Nanobody design against a Rotaria CobW C-terminal domain-containing protein

The target is a CobW C-terminal domain-containing protein from Rotaria, possibly one domain of it: MDIKYITLNSITIELVGEFDFDELDQLIIQILWNEQNTTQEIVRMKGVLCLRNEATYRILQAVGQMYEFISTNENHYDNLRNCFVVIGSNLNQDILIEQFRKCIK

The starting nanobody, numbered sequentially like the target, is: QVKLEESGGGLVQAGGSLRLSCAASERLSDNSFMAWFRQAPGAEREFVAVIKLSSGSAYYADSVKGRFTISRDNAKVTVYLQMNNLKREDTAVYFCAVVDRGEGYSMSDYEEYWGQGTQVTVSS

Predicted complex (target, then binder):
């Protein structure tokens, strides 16, 4: 049994602003379903997000290739801070942050 | 139990087009993902395309990007694969798969369903 391929690390992503839902949704399906990227493997994501045209926070949850956005009753009061954790192997923080930043409007 | 039925396969000349359909026996949850995979003789099954049923967001394997389009109907019971500019290397059995969580289940409760496959043969 080769235990090396189970080594995981985590990255915390903090961004200010509101995500465009369509761009964010497209990014997440791409990074979770990209079978050609044999070096990076995302196992879990979880965090709090602000989407355009929504006064309340959303929760992002991902396990493996599955993900969902969960509605909350928590009003952000224009405190547009997004914070979520990505857990996986061979994660590139700078690339991931830049990818998510491109979805902020 | 969800049953999947693929249709629309057949024989087509290179450069031609086909439209595959995958019909689910019952309505799927909004959190479901539907995907197409394919398997050529003697090869491993490979990913082709996926669509998130709630949003319509899609992702494609590099080998088919720009030529294939995955889509869903409004009832989220049928998923389509439009295949344009077909090449000989697209010859394979195409399988529809669904990953479905159902209502109220945790993320780890997803179930996976597969169709029987439909043959696509691209001739010279």

All structures and effects on binding here come from computation, with no experiment behind them.

Step 1 makes S57T in the binder's CDR2, and the predicted effect is positive. Thr57 keeps the serine's hydrogen bond to target Asp25 and also packs against Asp25 and Gln26. The added methyl probably fills space beside this helix without sacrificing the hydroxyl. This design becomes the template, the best so far and the base for further substitutions.

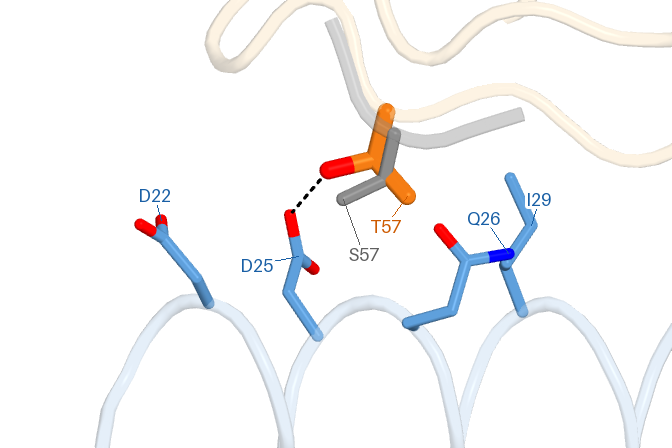
S57T beside target Asp25 and Gln26, with the old side chain gray, the new one orange and target residues blue. Here and below, any dashes link polar atoms that lie close in one sampled model; the text goes by what most predictions agree on, which may be fewer bonds.

Step 2 tries V50Y in CDR2, with a strongly negative predicted effect. Val50 rests against target Ile29 and Trp33, whereas the tyrosine variant cannot be placed reliably. A ring may be too bulky here, and Val50 stays.

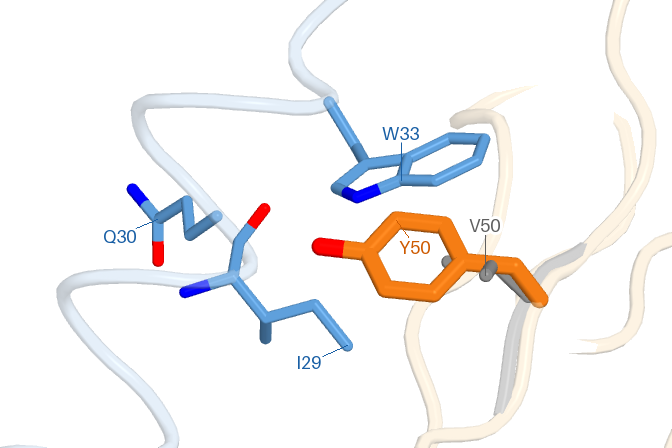
V50Y overlaid on the earlier pose, near target Ile29 and Trp33.

For step 3, F33V/T57S/V99G/R101G, the predicted effect is also strongly negative. The binder sits differently. In CDR1, Val33 retains Phe33's contacts with target Met66 and Tyr67 but loses Ile29 and Trp33. Ser57 leaves target Asp25. In CDR3, Gly99 only grazes target Met66 and Tyr67, and Gly101 trades a salt bridge to Glu68 for a backbone hydrogen bond to Arg58. Shrinking so many side chains probably removes what holds the pose, so the template stands.

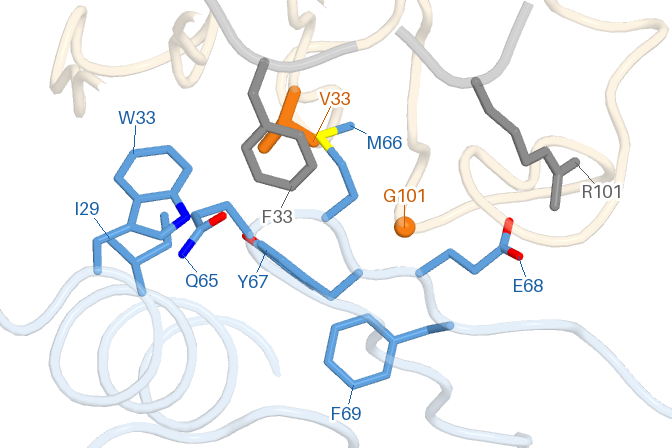
F33V and R101G with target Trp33, Met66, Tyr67 and Glu68.

Step 4 combines T57S/M107K and has a negative predicted effect. Ser57 still bonds to target Asp25 and touches Ile29, but gives up the packing gained in step 1. In CDR3, Met107 lies across target Val63, Met66, Tyr67 and Glu68, while lysine hardly reaches Val63. A charged tip may suit this largely nonpolar patch poorly. Neither substitution is kept.

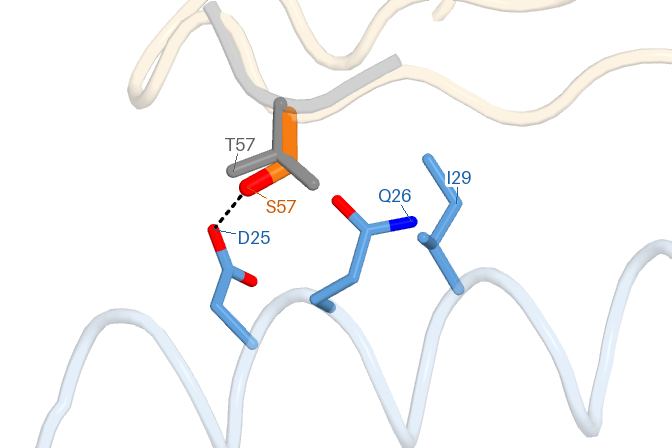
T57S near target Asp25, Gln26 and Ile29.

Step 5 introduces A58T/V99L/M107Y/Y110R, and the predicted effect is positive. Thr58 preserves alanine's backbone hydrogen bond to target Gln26. The longer Leu99 reaches target Trp33 as well as Met66. Tyr107 covers fewer residues than methionine, packing on target Gln61 and Val63, but hydrogen-bonds to the Gln61 backbone. Arg110 keeps tyrosine's contact with target Met66 and adds a bond to the Val63 backbone. Extra nonpolar contact and backbone bonds could both contribute, though their shares cannot be separated. All four enter the template.

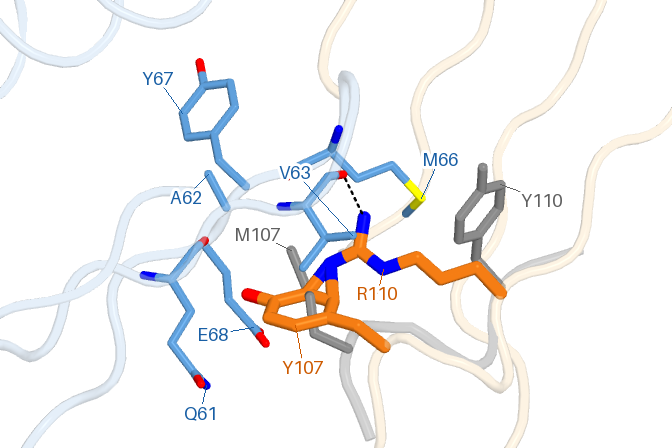
M107Y and Y110R beside target Gln61, Val63 and Met66.

With F33L/K52G/T58I/D100E in step 6, the predicted effect is sharply negative. No dependable pose emerges. In the template, Phe33 packs on target Trp33, Met66 and Tyr67, and CDR2's Lys52 pairs with Asp25 and leans on Tyr67. Losing that ring and charge seems likelier to matter than changing Thr58, which binds through its backbone, or Asp100, which only brushes target Met66. The set is dropped.

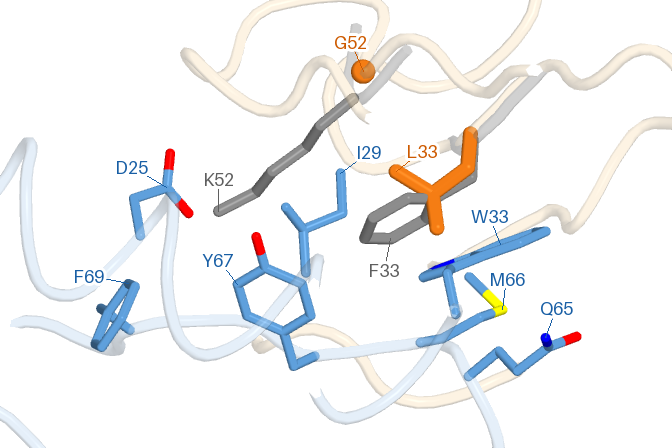
F33L and K52G overlaid on the earlier pose, with target Asp25, Trp33 and Tyr67.

Step 7 pairs Y59T/S108E, for a positive predicted effect. In CDR2, Thr59 keeps tyrosine's contacts with target Ile29 and Gln30 but releases Trp33 and Asn34, and the backbone of binder Tyr60 now bonds to Asn34. In CDR3, Ser108 had no lasting contact, whereas Glu108 forms a salt bridge with target Arg44. Binder Tyr107 also gains target Ala62 and Met66. The new charge pair, a closer fit or both may explain the gain, and both substitutions join the template.

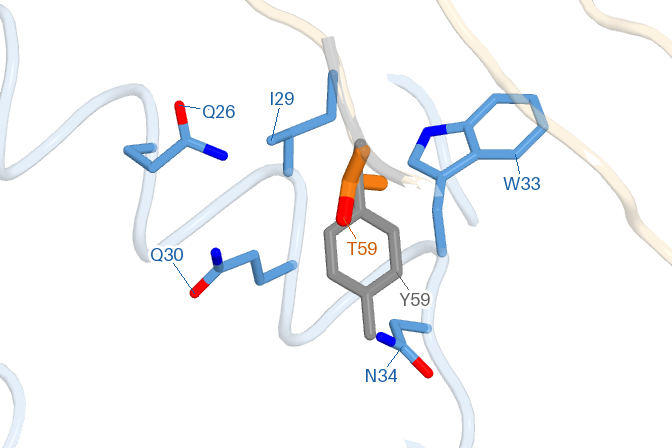
Y59T alongside target Ile29, Gln30, Trp33 and Asn34.

The predicted effect of step 8, S55L/L99G/R101W/Y105P, is strongly negative. CDR2's Leu55 still touches target Phe21 but lacks serine's hydroxyl for Asp25. Gly99 loses target Trp33 and most contact with Met66. Trp101 spreads over target Ala62, Val63, Met66 and Tyr67 at the cost of the Glu68 salt bridge, while binder Tyr107 loses several contacts there. Position 105 has no steady contact either way. The new packing apparently cannot repay these losses, and the template is unchanged.

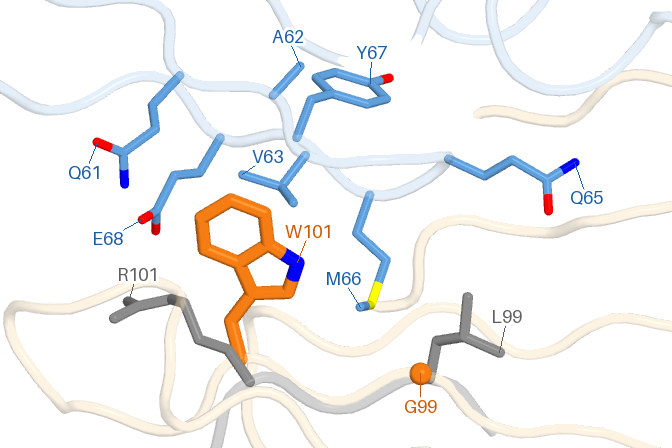
R101W and L99G near target Val63, Met66, Tyr67 and Glu68.

Step 9 tests V50Y on the updated template, and the predicted effect is again strongly negative. Valine's packing on target Ile29 and Trp33 gives way to an uncertain pose. The intervening substitutions seem to have made no room for tyrosine, so valine remains.

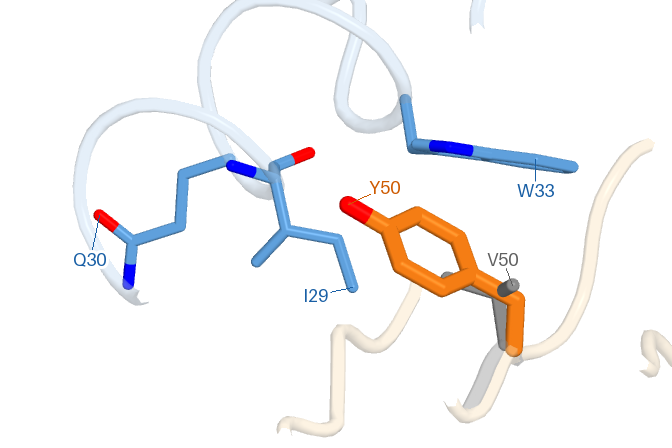
V50Y superposed on the earlier pose, beside target Ile29, Gln30 and Trp33.

In step 10, F33Y/T57V has a large negative predicted effect. The complex cannot be modelled with confidence. Tyr33 adds a hydroxyl to the ring that lay against target Trp33, Met66 and Tyr67, while Val57 removes the hydroxyl that bonded to Asp25. Either could be responsible, and neither is retained.

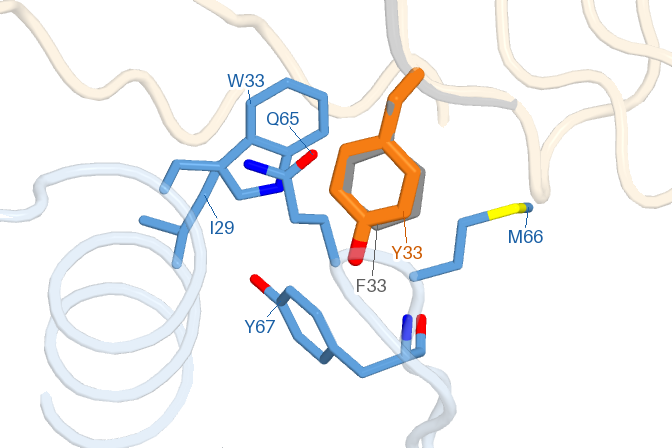
F33Y overlaid on the earlier pose, among target Trp33, Met66 and Tyr67.

Step 11 brings V50F/L99Y, whose predicted effect is strongly negative. Both original side chains touch target Trp33, Val50 also meeting Ile29 and Leu99 meeting Met66. With rings in their place, no reliable pose is found. Crowding around Trp33 would fit the V50Y results, although Tyr99 may contribute too. The pair is discarded.

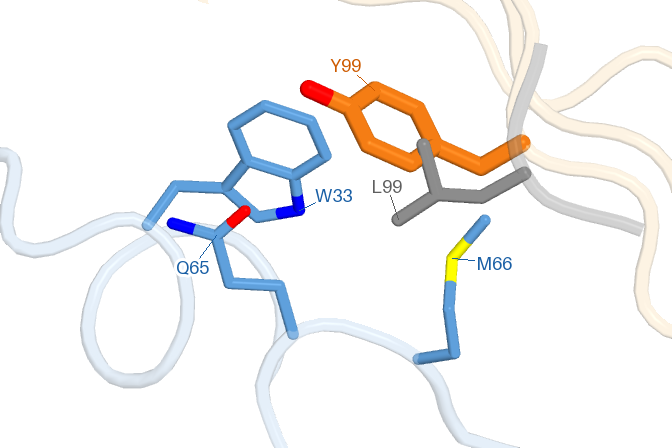
L99Y with target Trp33, Gln65 and Met66.

Step 12, N31F/F33L/K52W/R101E, gives a heavily negative predicted effect. The binder's placement becomes uncertain. The substitutions remove CDR1 Asn31's hydrogen bond to target Glu68, the Phe33 ring and Lys52's salt bridge to Asp25. They also put an acid where Arg101 paired with Glu68, which would be expected to repel it. The template stays.

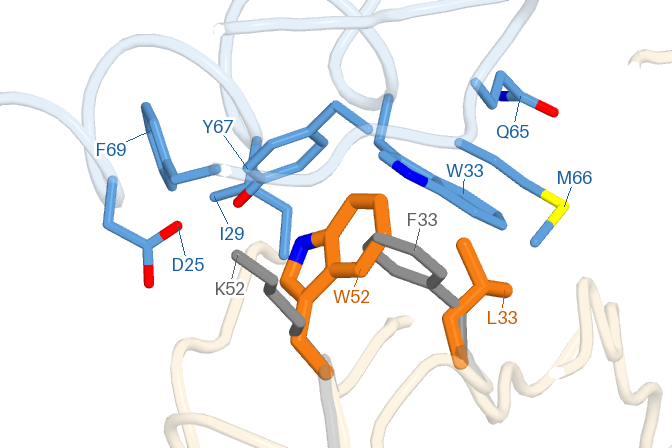
K52W and F33L laid onto the earlier pose, near target Asp25, Trp33 and Tyr67.

For N31K/S55Q/T57Y/E108W in step 13, the predicted effect is strongly negative. Again there is no trustworthy pose. Larger residues replace Asn31, which bonded to target Glu68, and Ser55 and Thr57, which both bonded to Asp25. Trp108 cannot form the salt bridge to target Arg44. Crowding and lost polar contacts are both plausible causes, and nothing is carried forward.

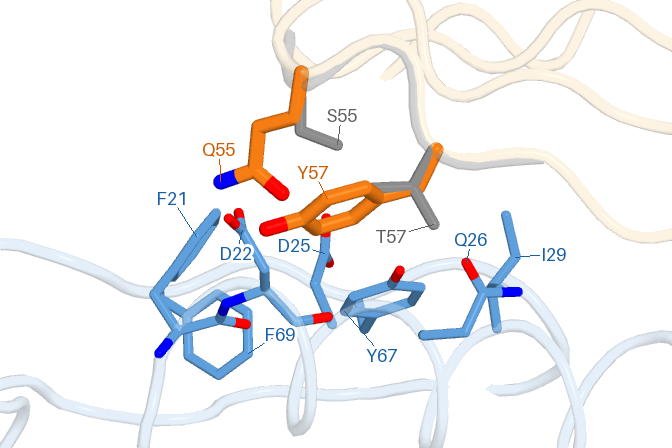
T57Y and S55Q overlaid on the earlier pose, around target Phe21, Asp25 and Gln26.

Step 14 makes F33Y alone, and the predicted effect is severely negative. One added hydroxyl is enough to leave the pose unresolved, which could also account for step 10. The space bounded by target Trp33, Met66 and Tyr67 probably lacks room or a partner for it. Phe33 is kept.

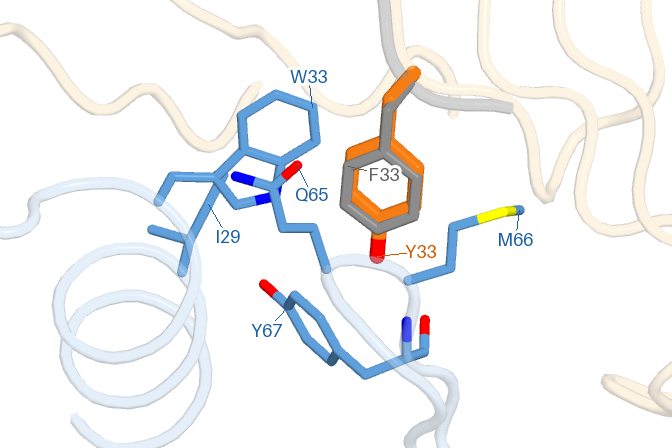
F33Y superposed on the earlier pose, next to target Trp33, Met66 and Tyr67.

Step 15 applies S55N/R101Y, with a negative predicted effect. Asn55 preserves the hydrogen bond to target Asp25 but loses Phe21. Tyr101 exchanges the Glu68 salt bridge for packing on target Met66 and a bond to the Val63 backbone, while binder Tyr107 loses target Ala62 and Tyr67. As in step 8, a ring at 101 may compete with Tyr107. The template holds.

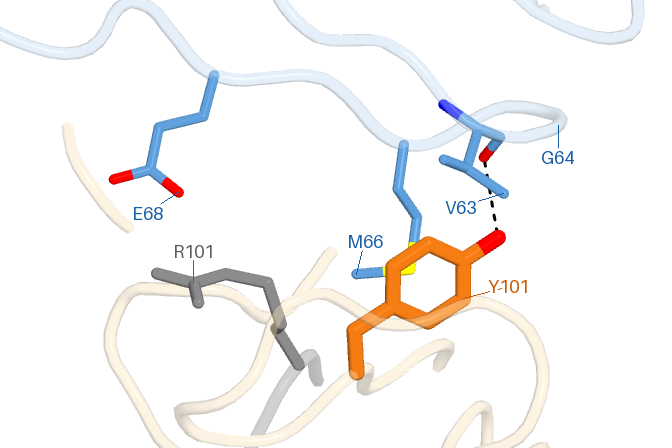
R101Y near target Val63, Met66 and Glu68.

The predicted effect of F33I/S55L/L99V/D100E, step 16, is strongly negative. No convincing pose results. Ile33 lacks the ring that met target Trp33, Met66 and Tyr67, Leu55 cannot bond to Asp25, and Val99 shortens the side chain that reached Trp33. Glu100 alters a marginal contact with target Met66. Earlier templates tolerated Val99, so positions 33 and 55 are likelier causes. The set is not adopted.

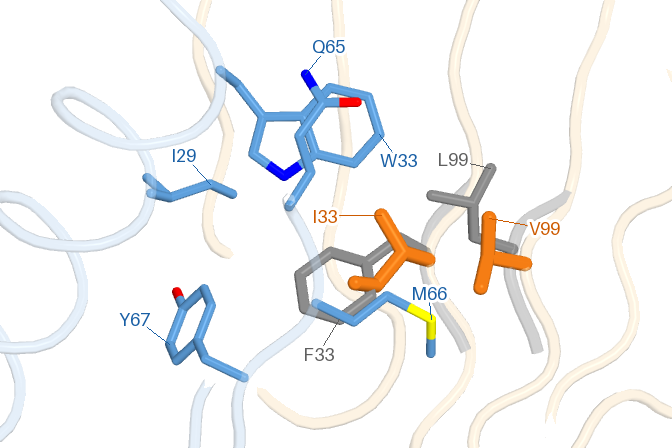
F33I and L99V overlaid on the earlier pose, with target Ile29, Trp33 and Met66.

The best design is the template from step 7, carrying S57T/A58T/Y59T/V99L/M107Y/S108E/Y110R. Its modelled interface is confident, and it is predicted to be far better than the start: QVKLEESGGGLVQAGGSLRLSCAASERLSDNSFMAWFRQAPGAEREFVAVIKLSSGTTTYADSVKGRFTISRDNAKVTVYLQMNNLKREDTAVYFCAVLDRGEGYSYEDREEYWGQGTQVTVSS

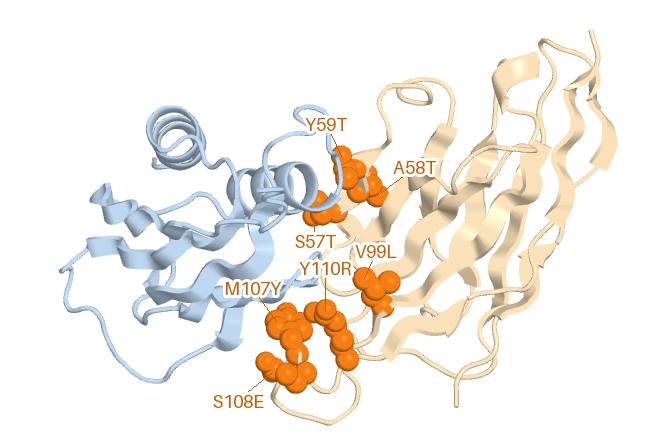
The final complex, with the target pale blue, the binder pale orange and changed side chains as orange spheres.

The predictions favor a close nonpolar fit around target Ile29, Trp33, Met66 and Tyr67, supplied by binder Phe33, a compact Val50 and an aliphatic residue such as Leu99. Binder Tyr107 covers the target's Ala62 to Glu68 stretch and bonds to its backbone, with Arg110 against Met66. Around this core they favor matched polar partners: binder Lys52, Ser55 and Thr57 for target Asp25, Asn31 and Arg101 for Glu68, and Glu108 for Arg44.

The clearest things to avoid, each tested alone, are tyrosine at binder position 33 or 50 and serine in place of Thr57. On evidence from combined substitutions only, the predictions also disfavor smaller residues at 33, glycine at 99, lysine at 107, bulky residues at 55 or 57, and loss of the positive charge at 52 or 101.